A binder for this site on the maltose/galactoside acetyltransferase domain-containing protein from Bacteroides has to cover a largely helical stretch of aromatic and aliphatic side chains, while accommodating the hydroxyls, backbone groups and positive charge among them.

Target sequence: MNIFGTYAYAYFKYLLLKDMDVLISFFRKKGICIGENCFIYSAICTPEPYLIIIKNNVTISVGVQLITHDNSVCKVLPNRTDAFGRIVIGNNSFIGAGSIILPGVTIGDNCIVAAGSIVTKSLGNNVVIGGNPAKIISTIDEYKDKISDKSFNVNGMTFVQKRNHILSSLDKLIQK

Starting minibinder, 63 residues: SSDDDELEAKIQQAFAAYVEVLSELYGVDDPDPDDIEYFDFDSPEGREALAAATAEYKRLLAQ

Here is the predicted structure of the unmutated complex.
């Protein structure tokens, strides 16, 4: 039985062992090019895994879709089935939860894609983007300045330690 | 190593409990790998199956 070669099994092992390398190795075996120090919390499922390039230090949050083909072309062009496009996610970039990346999109280095974004066009380096269709919201430097006094380091904290740490600094909470 | 193989066998046995919960829930005796591949861990059914598998894994570690 080949159930142990499924994403479901790889994800189960990841949850039990707390080891992201389980998922990364699974995706690499499927043919996705993935650099070092990546965290991938989405089920990347595509018939064209060789069209996906994820560089180093990339985080892909939950519910992200990387779309490598477009079958809709068959409705307007006789004797065609699909358009295809490579997806590249540059170094040190963050893909927010629930985002959709379309075929042919290159996201540059040091980028943040806001949650729920639909990325329809390639983008350069050092930008924050969001929306549907996604547009540049700011530079990374502008975002850094905006967020630096509204952020925490909670690494290694227990649930109670983190709660107390955050609640003691309510002025550091983000306000929209 | 034989210790790594033994651990892998326990994880696979625990995953069989997960598959068994899904099989009962969806009324199939031999779920297709594609059916397992697209499983939603966040559904109530998925959380139940995952909880059963995690409990079985802990039981196997305690042996």
């Amino acid at each position: 039985m080949n159930i142990f070669g499924t994403y479901a099994y790889a994800y189960f092992k990841y949850l039990l062992l707390k080891d992201m390398d389980v998922l990364i190795s699974f995706f690499r075996k499927k043919g996705i090019c993935i650099g070092e120090n990546c965290f991938i919390y989405s089920a990347i499922c595509t018939p064209e895994p060789y069209l996906i390039i994820i560089k180093n230090n990339v985080t892909i949050s939950v519910g992200v879709q990387l779309i490598t083909h477009d079958n809709s072309v068959c409705k307007v062009l006789p004797n065609r089935t699909d358009a295809f496009g490579r997806i590249v996610i540059g170094n040190n970039s963050f893909i927010g939860a629930g985002s959709i990346i379309l075929p042919g999109v290159t996201i540059g280095d040091n980028c943040i894609v806001a949650a729920g974004s639909i990325v329809t066009k390639s983008l350069g380096n050092n930008v924050v983007i969001g929306g549907n269709p996604a547009k540049i919201i700011s530079t990374i430097d502008e975002y850094k300045d905006k967020i630096s006094d509204k952020s925490f380091n909670v690494n290694g904290m227990t649930f109670v330690q983190k709660r107390n740490h955050i609640l003691s600094s309510l002025d550091k909470l983000i306000q929209k | 190593s034989s210790d790594d193989d033994e651990l892998e066998a326990k994880i696979q046995q625990a995953f069989a409990a997960y598959v068994e919960v899904l099989s009962e829930l969806y009324g199939v005796d031999d779920p297709d790998p594609d059916d397992i591949e697209y499983f939603d861990f966040d559904s109530p059914e998925g959380r139940e199956a995952l909880a059963a598998a995690t409990a079985e894994y802990k039981r196997l570690l305690a042996q």

All structures and outcomes here come from computation, not experiment.

Initially, the binder's first helix lays Ile11 and Phe15 against target Tyr9 and Phe12, with Glu8 beside target Lys13. Its second helix meets target Ile3, Thr6 and Tyr7, a loop reaches target Ala8 and Tyr11, and its third helix covers target Phe12 and Leu16. This design is the reference until a variant betters it, and only then are edits carried forward.

Relative to the reference, E8W+I11M+Y57L greatly weakens the predicted association. Binder Glu8 starts with a hydrogen bond to target Tyr9 and a salt bridge to Lys13, while binder Ile11 and Tyr57 both touch target Leu16. Tryptophan cannot keep that salt bridge, but the variant cannot be placed reliably on the target, so its contacts are unknown.

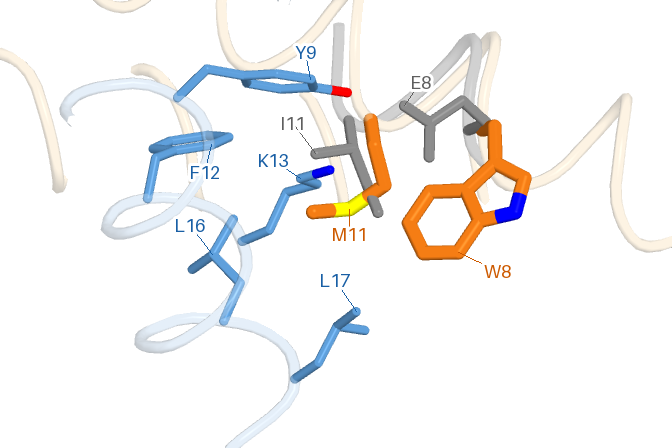
I11M and E8W beside target Tyr9, Phe12, Lys13 and Leu16, with old side chains in gray, new ones in orange and target residues in blue. These views use one predicted model apiece and draw its polar contacts as dashes; the discussion ignores those that don't recur across predictions.

With Y18F, the modelled interaction is reinforced. The tyrosine in the binder's first helix only grazes target Ala8, whereas phenylalanine rests against target Phe12. Binder Phe41 also reaches that ring as Ile11 leaves it, and binder Pro33 picks up target Met1. Shedding the hydroxyl probably lets the side chain settle into nonpolar surroundings. This variant becomes the reference.

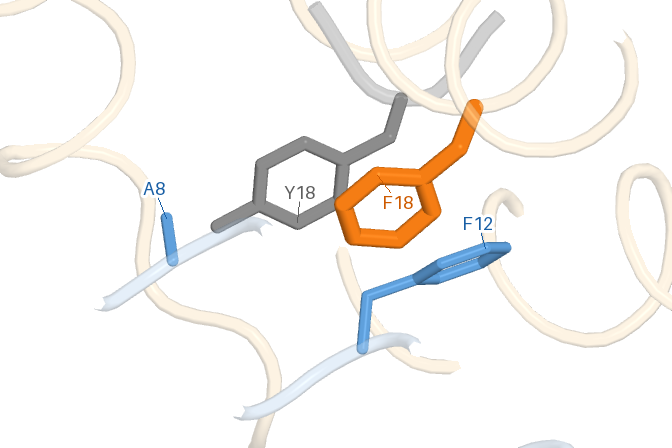
Y18F with target Ala8 and Phe12.

Predicted binding is much worse for F15Y+F18W+L50F. All three larger side chains still touch target Phe12, and binder Phe50 adds target Leu15. However, Tyr15 lacks the phenylalanine's contacts with target Ile3 and Ala8, and binder Ile36 and Phe41 lose contacts too. The combined bulk may crowd the interface.

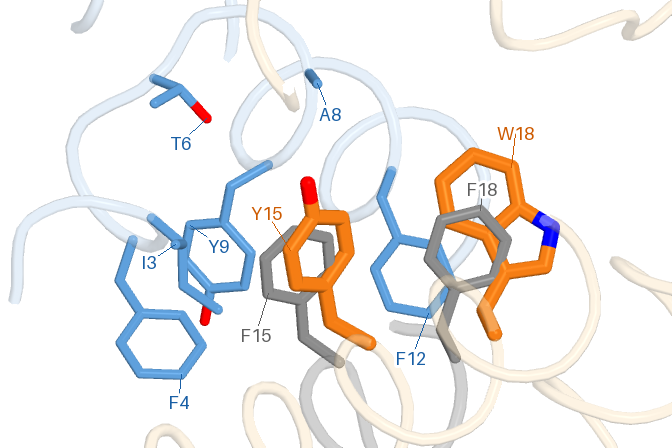
F15Y and F18W among target Ile3, Phe4, Ala8, Tyr9 and Phe12.

Against the reference, F15H+P33S+Y57F weakens the computed association. The smaller, more polar His15 keeps target Tyr9 and Phe12 but loses Ile3, Phe4 and Ala8. In the binder's second helix, Ser33 gives up proline's contacts with target Met1 and Ile3. Since binder Phe57 retains target Leu16 and Leu17, lost coverage near the target's N-terminus seems the likelier cause.

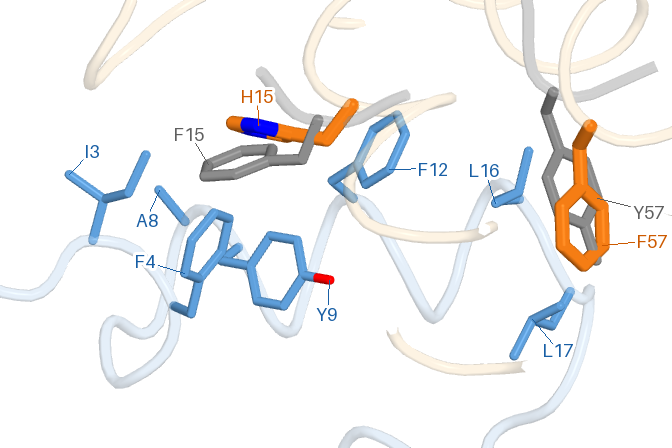
F15H and Y57F with target Ile3, Phe4, Tyr9, Phe12, Leu16 and Leu17.

Owing to E8L+Q12M+F41Y, the predicted interaction is badly undermined. Binder Leu8 can form neither of glutamate's polar bonds, and Met12 keeps target Phe4 but loses Tyr9. In the binder loop, Tyr41 holds target Ala8 without the phenylalanine's contacts to Tyr11 and Phe12. Polar pairing and nonpolar packing suffer together, so the cost cannot be apportioned.

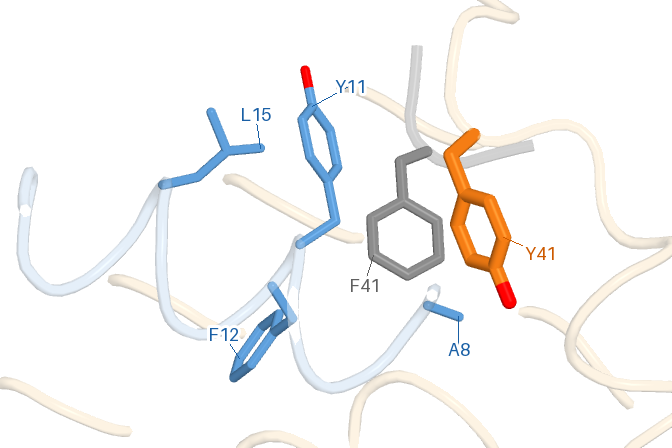
F41Y beside target Ala8, Tyr11, Phe12 and Leu15.

For Y57F alone, expected binding holds steady, and the reference stays. This ring in the binder's third helix remains on target Leu16 but leaves Leu17, while binder Ile11 regains target Phe12. The hydroxyl appears to contribute little.

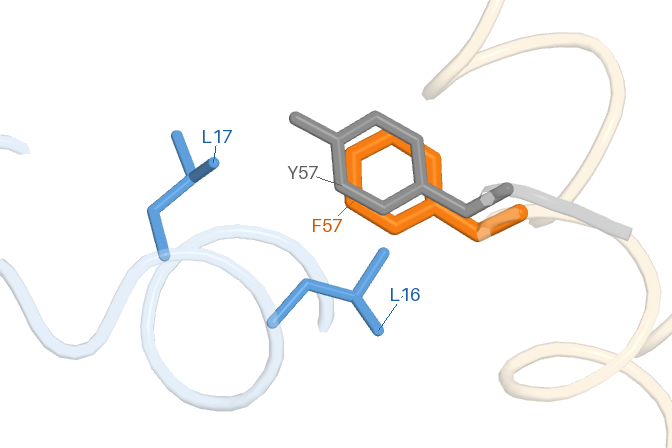
Y57F against target Leu16 and Leu17.

Compared with the reference, I36V leaves the predicted association about the same and is not kept. The shorter side chain in the second helix loses target Ile3, while binder Pro33 gains target Thr6 and binder Phe39 gains target Ala8, perhaps in compensation.

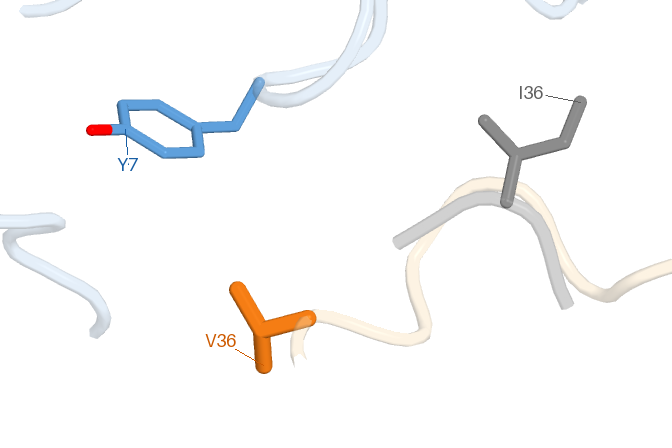
I36V near target Tyr7, with the old binder superposed on the new pose.

With A16M, the modelled interaction is essentially undisturbed. Alanine at this first-helix position has no lasting contact, whereas methionine reaches target Phe4. Ordering a flexible side chain may cost about what the added burial returns, and the reference keeps alanine.

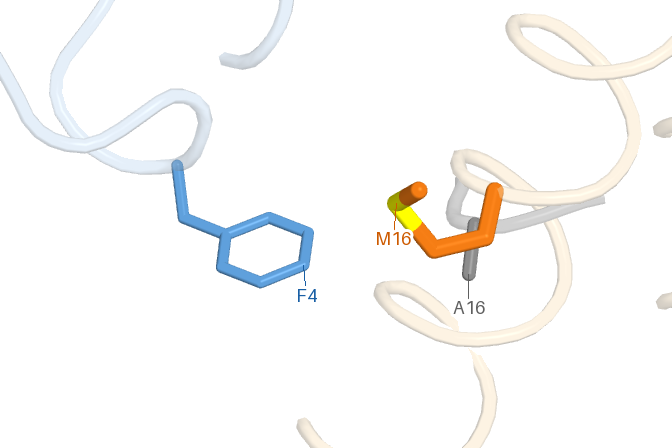
A16M next to target Phe4.

Computed binding worsens sharply with A14T+D42A+Y57E. Binder Thr14 touches target Phe12 as alanine does, and the loop edit removes only a glancing contact with target Tyr11. Binder Glu57, though, loses target Leu16 and Leu17. A carboxylate is a poor partner for leucines, which makes Y57E the main suspect, although it is not tested alone.

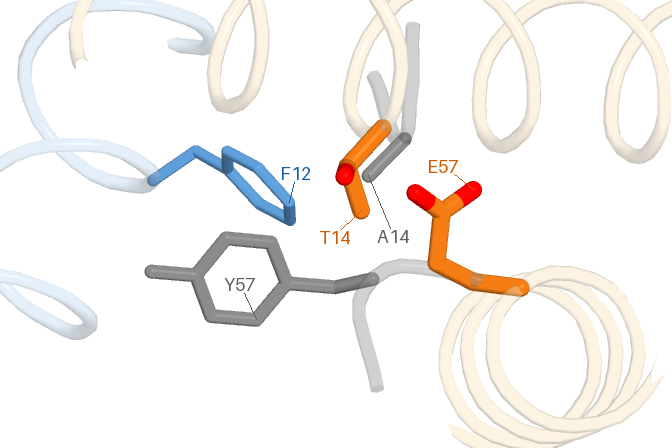
Y57E and A14T with target Phe12, the old binder overlaid on the new pose.

Relative to the reference, I11V does not appreciably alter the predicted association and is not adopted here. Valine keeps target Tyr9, Lys13 and Leu16 and lets go of Leu17. A smaller branched hydrophobe apparently does much the same job.

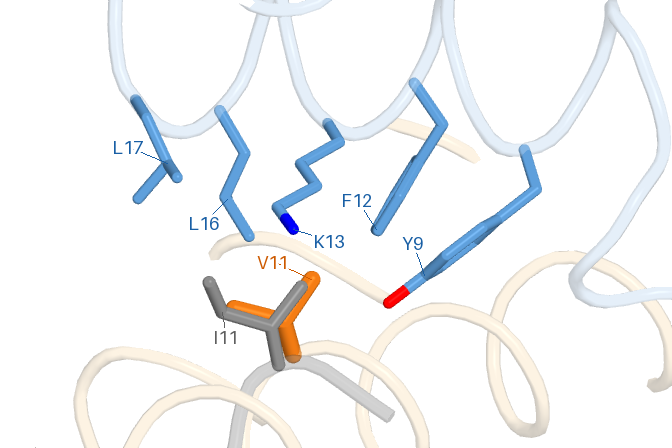
I11V among target Tyr9, Phe12, Lys13, Leu16 and Leu17.

Through I11V+Y26Q+D32T, the computed interaction is reinforced. Like the isoleucine, binder Val11 now touches target Tyr9, Lys13, Leu16 and Leu17. Binder positions 26, in the first helix, and 32, in a loop, have no persistent target contact before or after, and binder Pro33 loses target Ile3. The contacts do not explain the gain, though the neutrality of I11V alone points to the other edits or to the combination. All three enter the reference alongside Y18F.

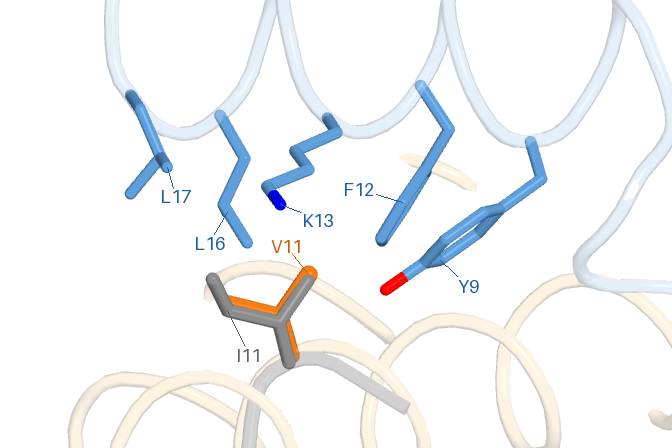
I11V facing target Tyr9, Lys13, Leu16 and Leu17.

The prediction for F15L+L50I+Y57F is poorer binding. Binder Ile50 keeps target Phe12 and adds Leu15, and binder Phe57 stays on target Leu16 and Leu17. Leucine at binder position 15, however, loses target Ile3, Phe4 and Ala8, just as histidine does. Other contacts shift too, but the parallel suggests that hydrophobicity cannot replace the reach of a phenyl ring.

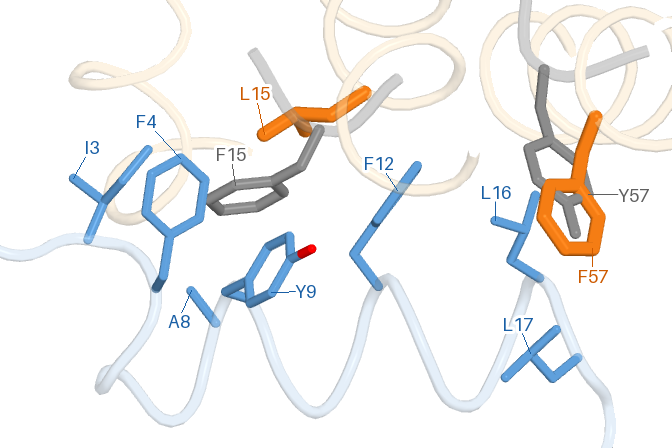
F15L and Y57F with target Ile3, Phe4, Ala8, Phe12, Leu16 and Leu17.

Set against the reference, E8K weakens the modelled association. The hydrogen bond to target Tyr9 and the salt bridge to Lys13 disappear, leaving the new lysine merely brushing Tyr9, which binder Gln12 also loses. This single edit isolates the position, and the likely reason is that a complementary charge has become a like one.

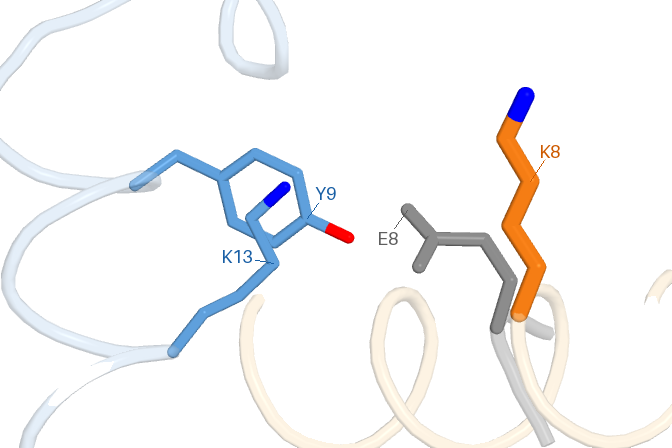
E8K opposite target Tyr9 and Lys13.

With F15I, the predicted interaction is severely undermined. Binder Phe15 spans target Ile3, Phe4, Ala8, Tyr9 and Phe12, whereas the isoleucine variant has no trustworthy bound arrangement to inspect. A short, beta-branched side chain presumably cannot fill the space of the flat ring.

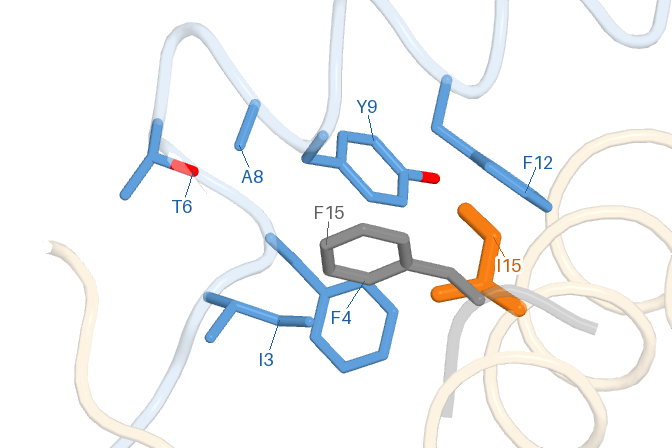
F15I amid target Ile3, Phe4, Ala8, Tyr9 and Phe12.

Expected binding is far worse for F18I+E37V+F41Y. Binder Ile18 still meets target Phe12. In the second helix, Val37 lies against target Tyr7 and Ala8 but cannot make glutamate's hydrogen bonds to their backbone. Binder Tyr41 keeps target Tyr11 and Leu15 while losing Ala8 and Phe12. Both the missing hydrogen bonds and the reduced loop packing could contribute.

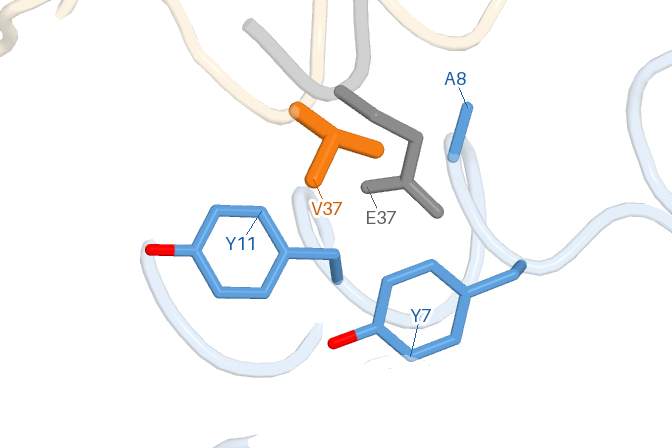
E37V by target Tyr7, Ala8 and Tyr11, with the old binder superposed on the new pose.

Relative to the reference, E8Y+A14G+F18L greatly weakens the computed association. Binder Tyr8 only skims target Tyr9 and Leu17, without glutamate's polar bonds. Binder Leu18 stays on target Phe12, but Gly14, lacking alanine's methyl, scarcely reaches it. Glycine may also destabilize the first helix, though these effects cannot be separated.

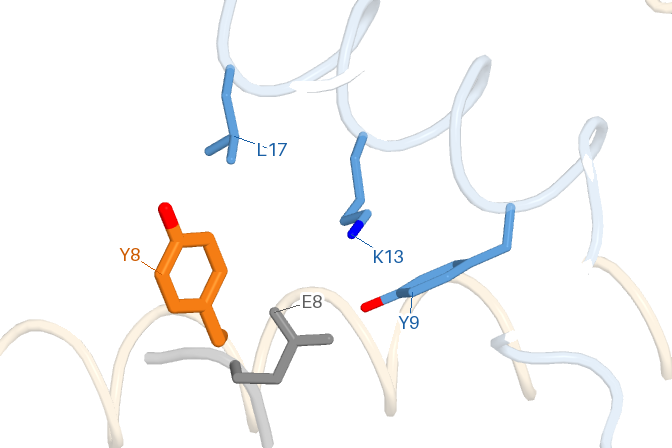
E8Y near target Tyr9, Lys13 and Leu17.

When Y57F is made in the current reference, the predicted interaction is largely undisturbed. Either ring covers target Leu16 and Leu17, again suggesting that the hydroxyl is dispensable, and tyrosine stays.

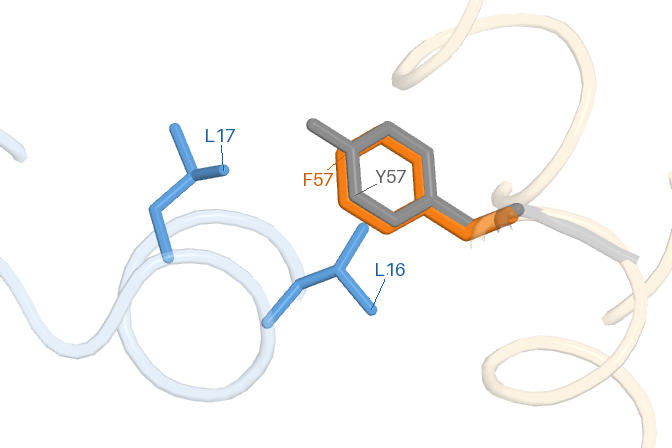
Y57F alongside target Leu16 and Leu17.

The best design overall carries I11V+Y18F+Y26Q+D32T. It is predicted to bind far better than the start, with a confidently modelled interface.

Final sequence: SSDDDELEAKVQQAFAAFVEVLSELQGVDDPTPDDIEYFDFDSPEGREALAAATAEYKRLLAQ

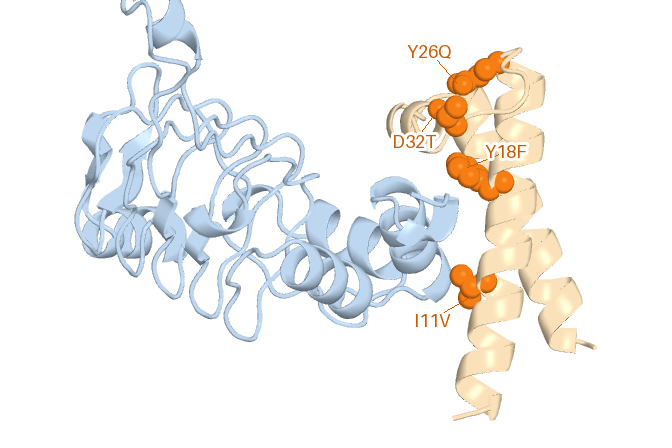
The whole final complex, with the target in pale blue, the binder in pale orange and side chains that differ from the start as orange spheres.

For this target, the predictions favor a closely fitted nonpolar surface around its Phe12, flanked by specific polar contacts. Binder position 15 does best as phenylalanine, bridging target Ile3, Phe4, Ala8, Tyr9 and Phe12, and position 18 prefers phenylalanine to tyrosine. Binder Ala14, Phe41, Leu50 and Ala53 complete that surface. Toward target Leu16 and Leu17, the models accept isoleucine or valine at binder position 11 and tyrosine or phenylalanine at 57. They favor glutamate at binder position 8 for target Tyr9 and Lys13 and, less certainly, at 37 for the backbone of target Tyr7 and Ala8.

The clearest things to avoid in the binder are lysine at 8 and isoleucine at 15. On the weaker evidence of combined edits, the predictions also disfavor the other replacements tried at those positions, extra bulk around target Phe12, and glycine at binder position 14, tyrosine at 41 or a nonaromatic residue at 57.